Student: This site on ClpS, the ATP-dependent Clp protease adapter protein from Moraxellaceae, mixes greasy methionines with acidic side chains on a mostly helical surface. How does a nanobody meet both kinds of chemistry?

The target sequence is: MTNTKMHFLPTFKILPMLPCCHLDNDNEQDTDLLLAPELKTEEPQYFAVVLYNDDYTPMGFVVEVLMDCFQMPMVKALEVMLAVHREGRGVAGVYSRDIAETKSWAVNTAARKAGYPLLALVEPC

The starting nanobody is: QVQLVESGGGLVQAGGSLRLSCAASGSIFIPLDMGWYRQAPGKQRELVAAITYEGKTNYADSVKGRFTLSRDNAKNTVYLQMNSLKPEDTAVYYCNVEGFSKYWGQGTQVTVSS

Backbone model:
Amino acid sequence: MTNTKMHFLPTFKILPMLPCCHLDNDNEQDTDLLLAPELKTEEPQYFAVVLYNDDYTPMGFVVEVLMDCFQMPMVKALEVMLAVHREGRGVAGVYSRDIAETKSWAVNTAARKAGYPLLALVEPC
Amino acid sequence: QVQLVESGGGLVQAGGSLRLSCAASGSIFIPLDMGWYRQAPGKQRELVAAITYEGKTNYADSVKGRFTLSRDNAKNTVYLQMNSLKPEDTAVYYCNVEGFSKYWGQGTQVTVSS
Repeated sequence: MTNTKMHFLPTFKILPMLPCCHLDNDNEQDTDLLLAPELKTEEPQYFAVVLYNDDYTPMGFVVEVLMDCFQMPMVKALEVMLAVHREGRGVAGVYSRDIAETKSWAVNTAARKAGYPLLALVEPC
Repeated sequence: QVQLVESGGGLVQAGGSLRLSCAASGSIFIPLDMGWYRQAPGKQRELVAAITYEGKTNYADSVKGRFTLSRDNAKNTVYLQMNSLKPEDTAVYYCNVEGFSKYWGQGTQVTVSS
């Protein structure tokens, strides 16, 4: 393998409001149950899978893992990868807890098997 | 859709030269690092040369001084100039994005006769 580091470099940007409640959950038929306002729970019902920039994971690996683990078309995967590169983090998708944890685990497992430090975390919406 | 298409291979005598090209089909700009790989019969695919988006290059020891990798980002195209070719350079040559494990093209055959 090449010794040239491929990495996502953080960029300075005024971040928009986090849109995790603007659901884009892959148009699956899973219907997430929303709690009534007066039945507030301490646990969110929706979770984002968020990828974090690092200095060592090749951009191409990130694109490929987004296509494979999140079923993204290549154009969408490139957009998410560039967001991770420019902003330090990027949202790959929003899911129920169990699905988000499964997808995060899949990304991290693929990355470690390939020898890369890419990190996917599950974050509440 | 983006596909990487290799071209420029052929039959050449030892000591000869070939220039390989790798172009993305369509017009999508891809700000990614690229590599050339080769696979001889019965052997594993190996990295030959890599070029960053910014144009920095790295070469396998077996081809240093003989192969030159360059890119034209406006055309989304990468070139491998192969000089002083040897029979052991005979292989199918592939280009790909660095970090991809799949999405390989058909490759382009390079055959160097002694």

Tutor: Every structure here comes from a model, and every effect on binding is predicted from those structures, not measured. Numbering runs sequentially along each chain, without an antibody scheme.

At the start, the binder's CDR3 loop rests F100 against target G60, V63 and E64. Binder S101 and K102 hydrogen-bond to E64, K102 forms a salt bridge with target D68, and binder Y103 lies against target E64 and M67 while hydrogen-bonding to D68. In CDR1, binder L32 meets target L78.

Student: Does G99->D/S101->F make the nanobody bind the target better?

Tutor: No, it is predicted to bind far worse. In CDR3, G99 sits close to target P58, G60, F61 and E64, and S101 bonds to E64. The variant has no reliable placement on the target. Crowding or charge repulsion is plausible, but neither edit can be blamed alone.

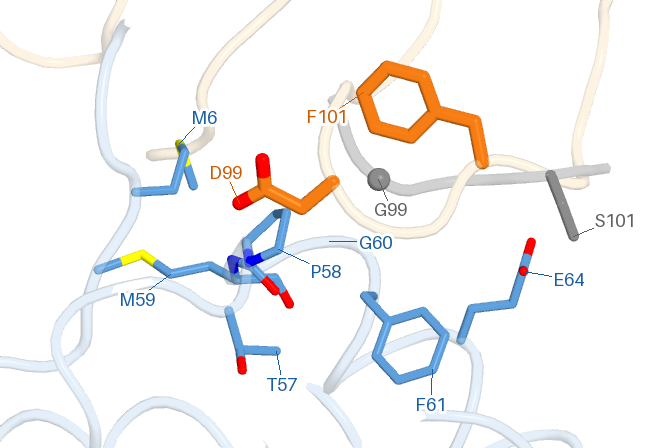
G99->D/S101->F is overlaid on the earlier pose, with old side chains gray, new ones orange, and target M6, T57, P58, M59, G60, F61 and E64 blue. Throughout, dashed lines are the polar contacts of just the one model drawn; the description keeps to bonds found in a majority of the models.

Student: Would P31->V help or hurt the interaction?

Tutor: Help, the prediction says. In CDR1, proline only grazes target M59 and L82, whereas valine settles against target L78. The pose shifts and binder Y103 loses its hydrogen bond to D68, so the hydrophobic contact may outweigh that loss. This variant becomes the current lead.

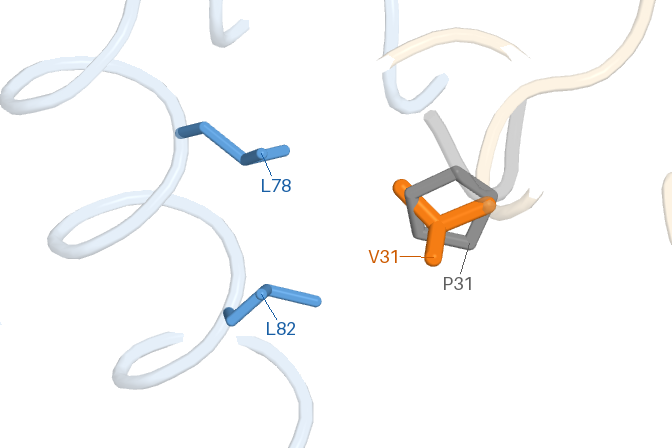
P31->V is shown with target L78 and L82.

Student: True or false: T52->N/E98->I would impair recognition of the target.

Tutor: False; predicted recognition improves. In CDR2, T52 touches target M6, while asparagine finds no steady partner. In CDR3, isoleucine keeps glutamate's faint contacts with target P58, G60 and F61 but drops T4 and K5 as the pose moves. Removing a charge beside that nonpolar patch may help, though the edits aren't separated. Both carry forward in the current lead.

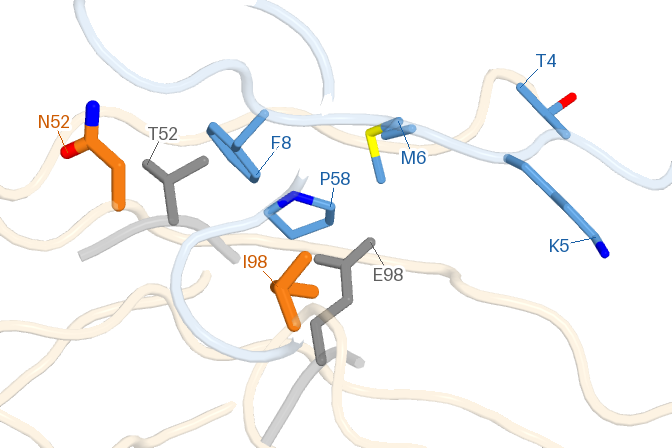
T52->N/E98->I is shown with target T4, K5, M6, F8 and P58.

Student: Does binding get worse or better with I98->S?

Tutor: Far worse, by the prediction. Serine trades those faint contacts for a backbone-to-backbone hydrogen bond with target G60, and the binder shifts, bringing its F100 and Y103 onto target M74. These apparent gains don't explain the loss.

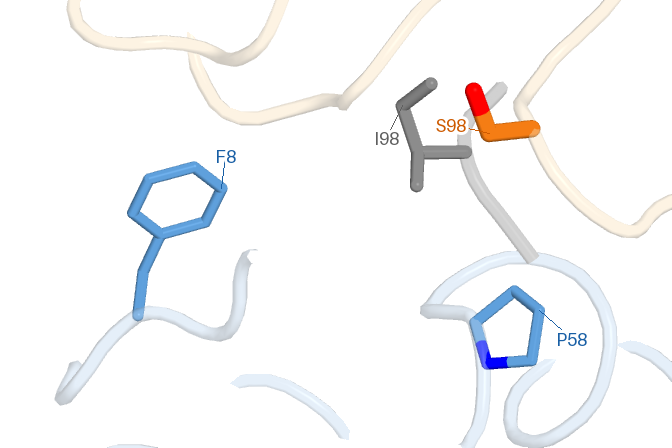
I98->S is shown with target F8 and P58.

Student: What happens to binding if we go with S101->D?

Tutor: Predicted binding gets weaker. Aspartate keeps the backbone hydrogen bond to target E64 but loses serine's side-chain bond, and two neighboring carboxylates probably repel. The pose shifts, and binder Y103 leaves target M67, although binder G99 and F100 gain contacts.

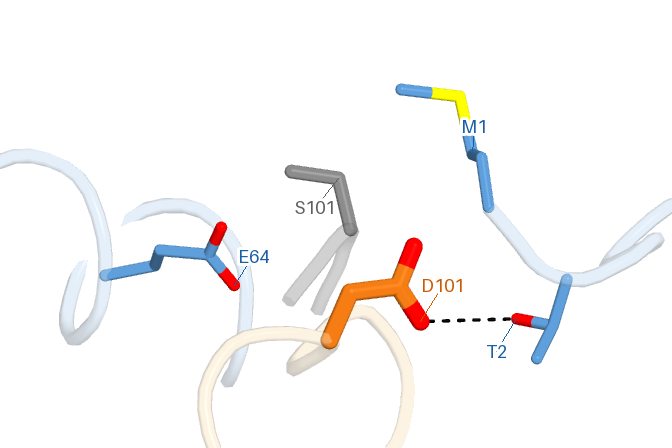
S101->D is shown with target M1, T2 and E64.

Student: Does V31->F make it bind better?

Tutor: No, computed binding stays about the same. In the current lead, valine rests on target L82; phenylalanine reaches both L78 and L82. A small hydrophobic group seems sufficient here, and valine stays.

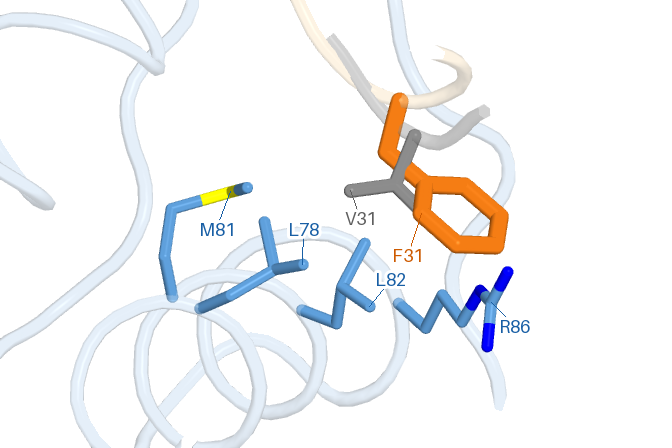
V31->F is shown with target L78, M81, L82 and R86.

Student: Would G99->F help or hurt?

Tutor: Hurt, and badly, in the model. Glycine skims target P58, G60, F61 and E64, but with phenylalanine no dependable pose emerges. Both variants that replace this glycine end that way, suggesting that the loop needs its small size or backbone freedom.

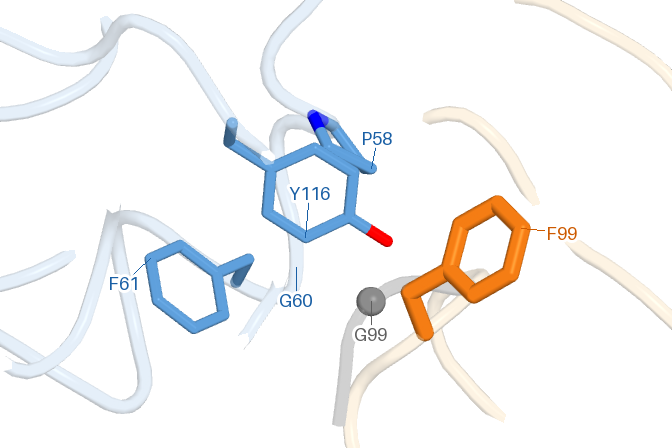
G99->F is shown with target P58, G60, F61 and Y116.

Student: True or false: K56->R would impair recognition.

Tutor: False; recognition is expected to stay steady. Neither side chain at this CDR2 position holds a lasting contact with the target, and the charge is unchanged. The current lead keeps lysine.

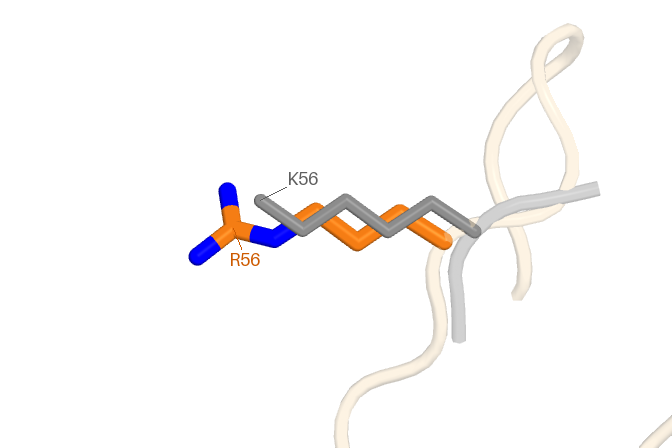
K56->R is shown with no target residue near enough to draw.

Student: Is binding worse or better with Y103->R?

Tutor: Better, according to the prediction. Tyrosine lies against target E64 and M67. Arginine keeps the M67 contact and forms salt bridges with both E64 and D68, while binder F100 also reaches M67. Arginine probably suits this mixed surface because it carries a positive tip on a hydrocarbon stem. This becomes the current lead.

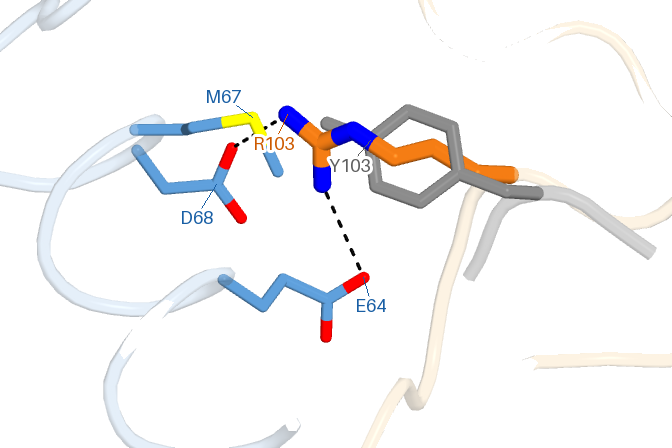
Y103->R is shown with target E64, M67 and D68.

Student: What happens with K102->P?

Tutor: Modelled binding gets much weaker. Lysine leans on target E64, hydrogen-bonds to it through the backbone and pairs with D68. Proline, lacking both a backbone NH and a charge, keeps none of this. It may also distort the loop: the pose moves and binder F100 and R103 lose target M67, though binder I28 gains target L78.

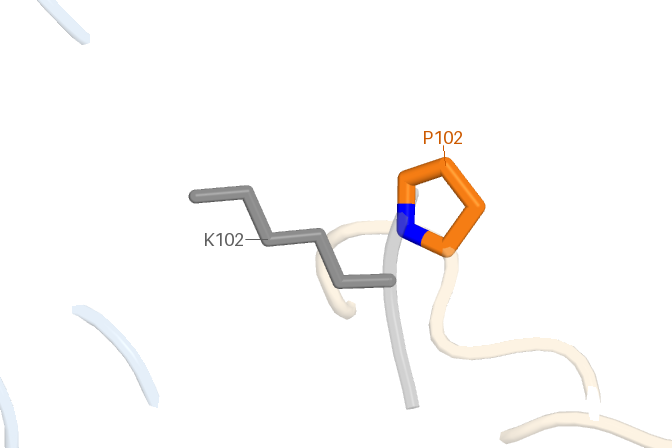
K102->P is shown with the old binder overlaid on the new pose and no target residue near enough to draw.

Student: Does F100->I improve binding?

Tutor: No, predicted binding is far worse. The ring spans target G60, V63, E64 and M67, while isoleucine reaches only G60 and E64. The shifted binder gains contacts through its I28 and I98, but these apparently cannot replace coverage of the hydrophobic V63 and M67.

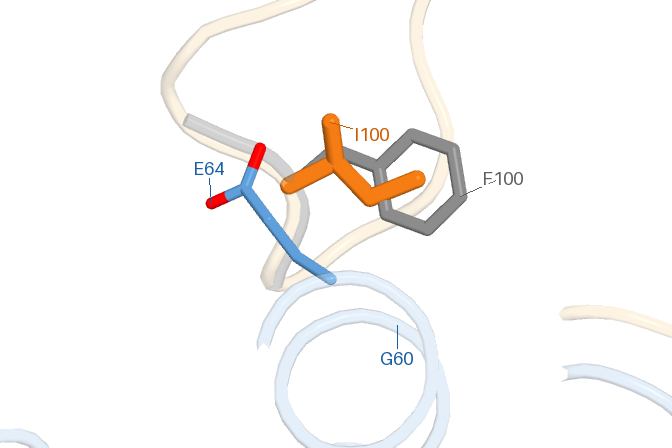
F100->I is shown with target G60 and E64, the old binder overlaid on the new pose.

Student: Would S101->K help or hurt the interaction?

Tutor: Hurt, with a large predicted loss. Serine bonds to target E64 through backbone and side chain, whereas the lysine variant cannot be placed with confidence, so no new contacts explain the result. Nearby acids evidently don't guarantee that a positive charge fits.

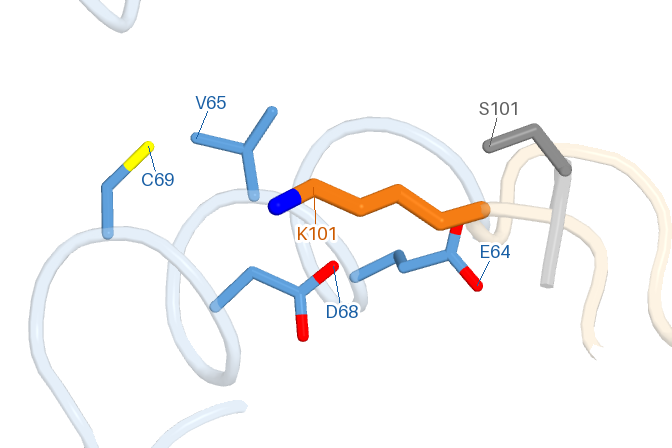
S101->K is overlaid on the earlier pose, with target E64, V65, D68 and C69.

Student: True or false: S101->R/R103->Y would impair recognition.

Tutor: True, predicted recognition is impaired. R101 keeps the backbone bond to target E64, replaces serine's side-chain bond with a salt bridge, and touches target F61. Y103 rests on E64 and M67 but gives up arginine's salt bridges to E64 and D68. Undoing the earlier gain at 103 could account for the loss, so R101 itself need not be harmful.

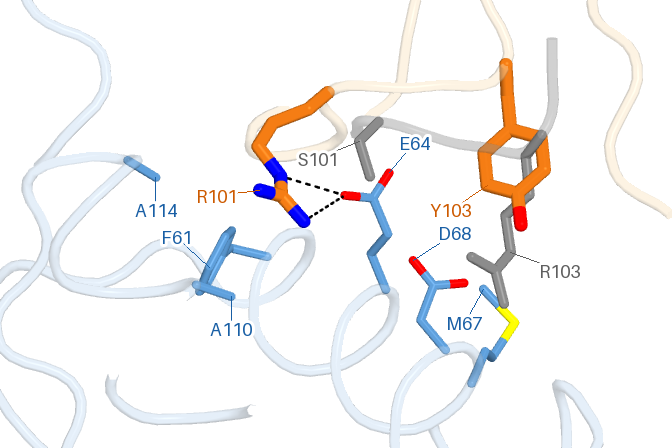
S101->R/R103->Y is shown with target F61, E64, M67, D68, A110 and A114.

Student: Does binding get worse or better with L32->P?

Tutor: Worse, the model indicates. Leucine now contacts target M59 and L78, and proline retains only L78. Its shorter reach or rigid backbone may be responsible, despite a new backbone bond between binder I98 and target G60.

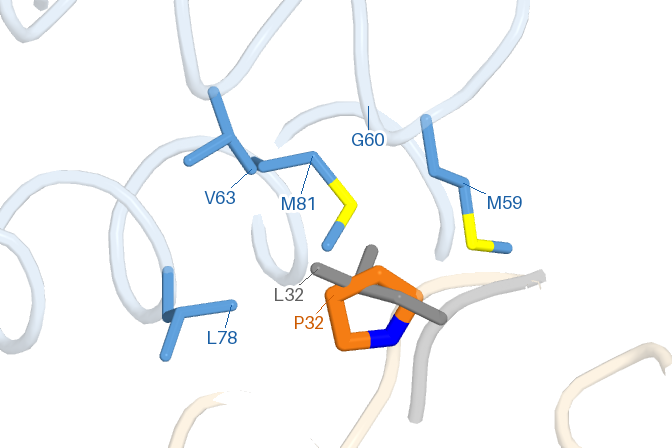
L32->P is shown with target M59, G60, V63, L78 and M81.

Student: What happens if we go with R103->E?

Tutor: Predicted binding falls sharply. Arginine's salt bridges to target E64 and D68 and its M67 contact vanish, and glutamate finds no stable partner, probably because those acids repel it. Binder F100 also loses M67, although binder Y53 picks up target M59.

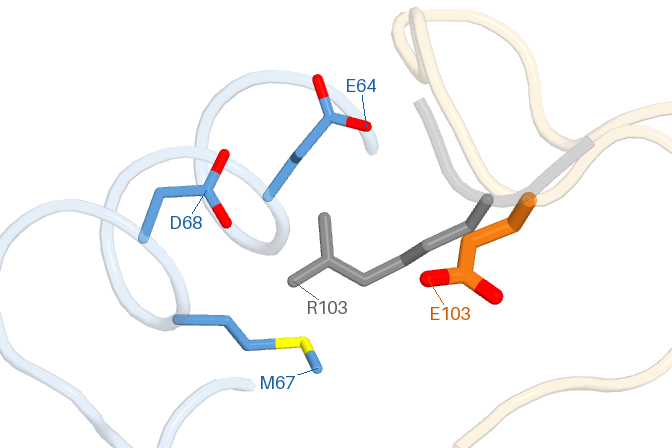
R103->E is shown with target E64, M67 and D68.

Student: Does S101->G make it bind better?

Tutor: No, expected binding is about the same. Glycine loses the side-chain hydrogen bond to target E64 but keeps the backbone one, and binder R103 adds packing against E64. The hydroxyl therefore looks dispensable, and aspartate and lysine probably suffer from what they introduce. Serine stays in the current lead.

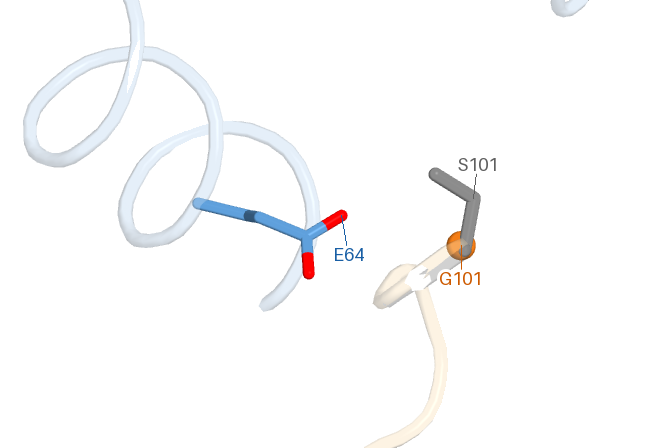
S101->G is shown with target E64, the old binder overlaid on the new pose.

Student: Would K102->N help or hurt?

Tutor: Neither, really, in the prediction. The pose shifts, but asparagine preserves the backbone bond and packing with target E64, and a hydrogen bond to D68 replaces the salt bridge. Set beside proline, this suggests that keeping those contacts matters more than the charge. Lysine is retained.

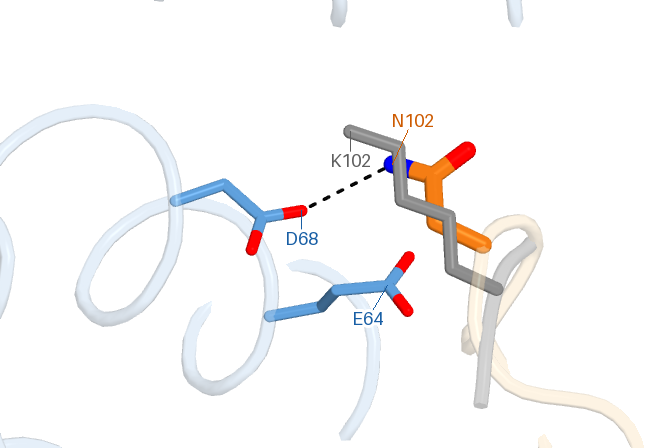
K102->N is shown with target E64 and D68.

Student: True or false: L32->M would impair recognition.

Tutor: False; computed recognition holds steady. Methionine keeps leucine's contacts with target M59 and L78 and adds V63, while binder I98 gains a backbone bond to target G60. Either hydrophobic side chain seems long enough, and leucine stays.

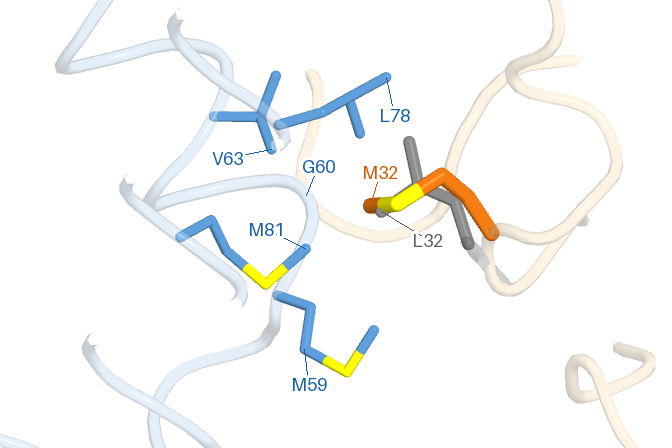
L32->M is shown with target M59, G60, V63, L78 and M81, the old binder overlaid on the new pose.

Student: Which design comes out best overall?

Tutor: The one carrying P31->V/T52->N/E98->I/Y103->R. It is predicted to bind far better than the start, and its interface is modelled with confidence.

Its sequence is: QVQLVESGGGLVQAGGSLRLSCAASGSIFIVLDMGWYRQAPGKQRELVAAINYEGKTNYADSVKGRFTLSRDNAKNTVYLQMNSLKPEDTAVYYCNVIGFSKRWGQGTQVTVSS

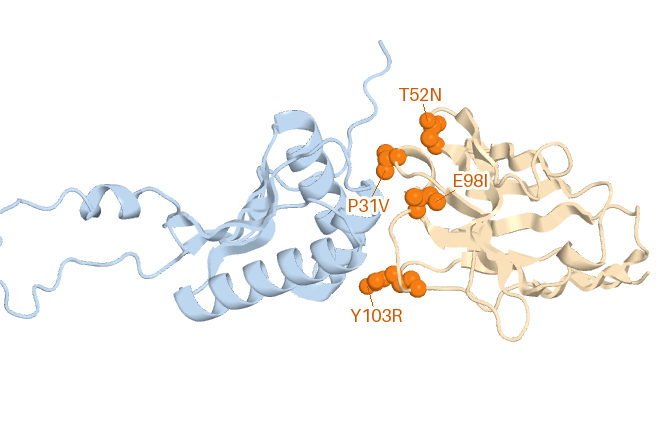
The whole final complex shows the target in pale blue and the binder in pale orange, with the side chains from P31->V/T52->N/E98->I/Y103->R as orange spheres.

Student: So what does this target want from a binder?

Tutor: The predictions favor an interface carried by binder positions 100 to 103. Phenylalanine at 100 covers target G60, V63, E64 and M67. Positions 101 and 102 offer backbone hydrogen bonds to E64, with a small residue the safest choice at 101 and either lysine or asparagine at 102 reaching D68. Arginine at 103 pairs with both acids.

Around that core, they favor glycine at binder position 99, isoleucine over serine at 98, valine or phenylalanine at 31, and leucine or methionine at 32 to span target M59 and L78. Binder V2 and I28 add contact with target M74. They disfavor acids at binder positions 101 and 103, lysine at 101, bulk at 99, isoleucine in place of the ring at 100, and proline at 32 or 102.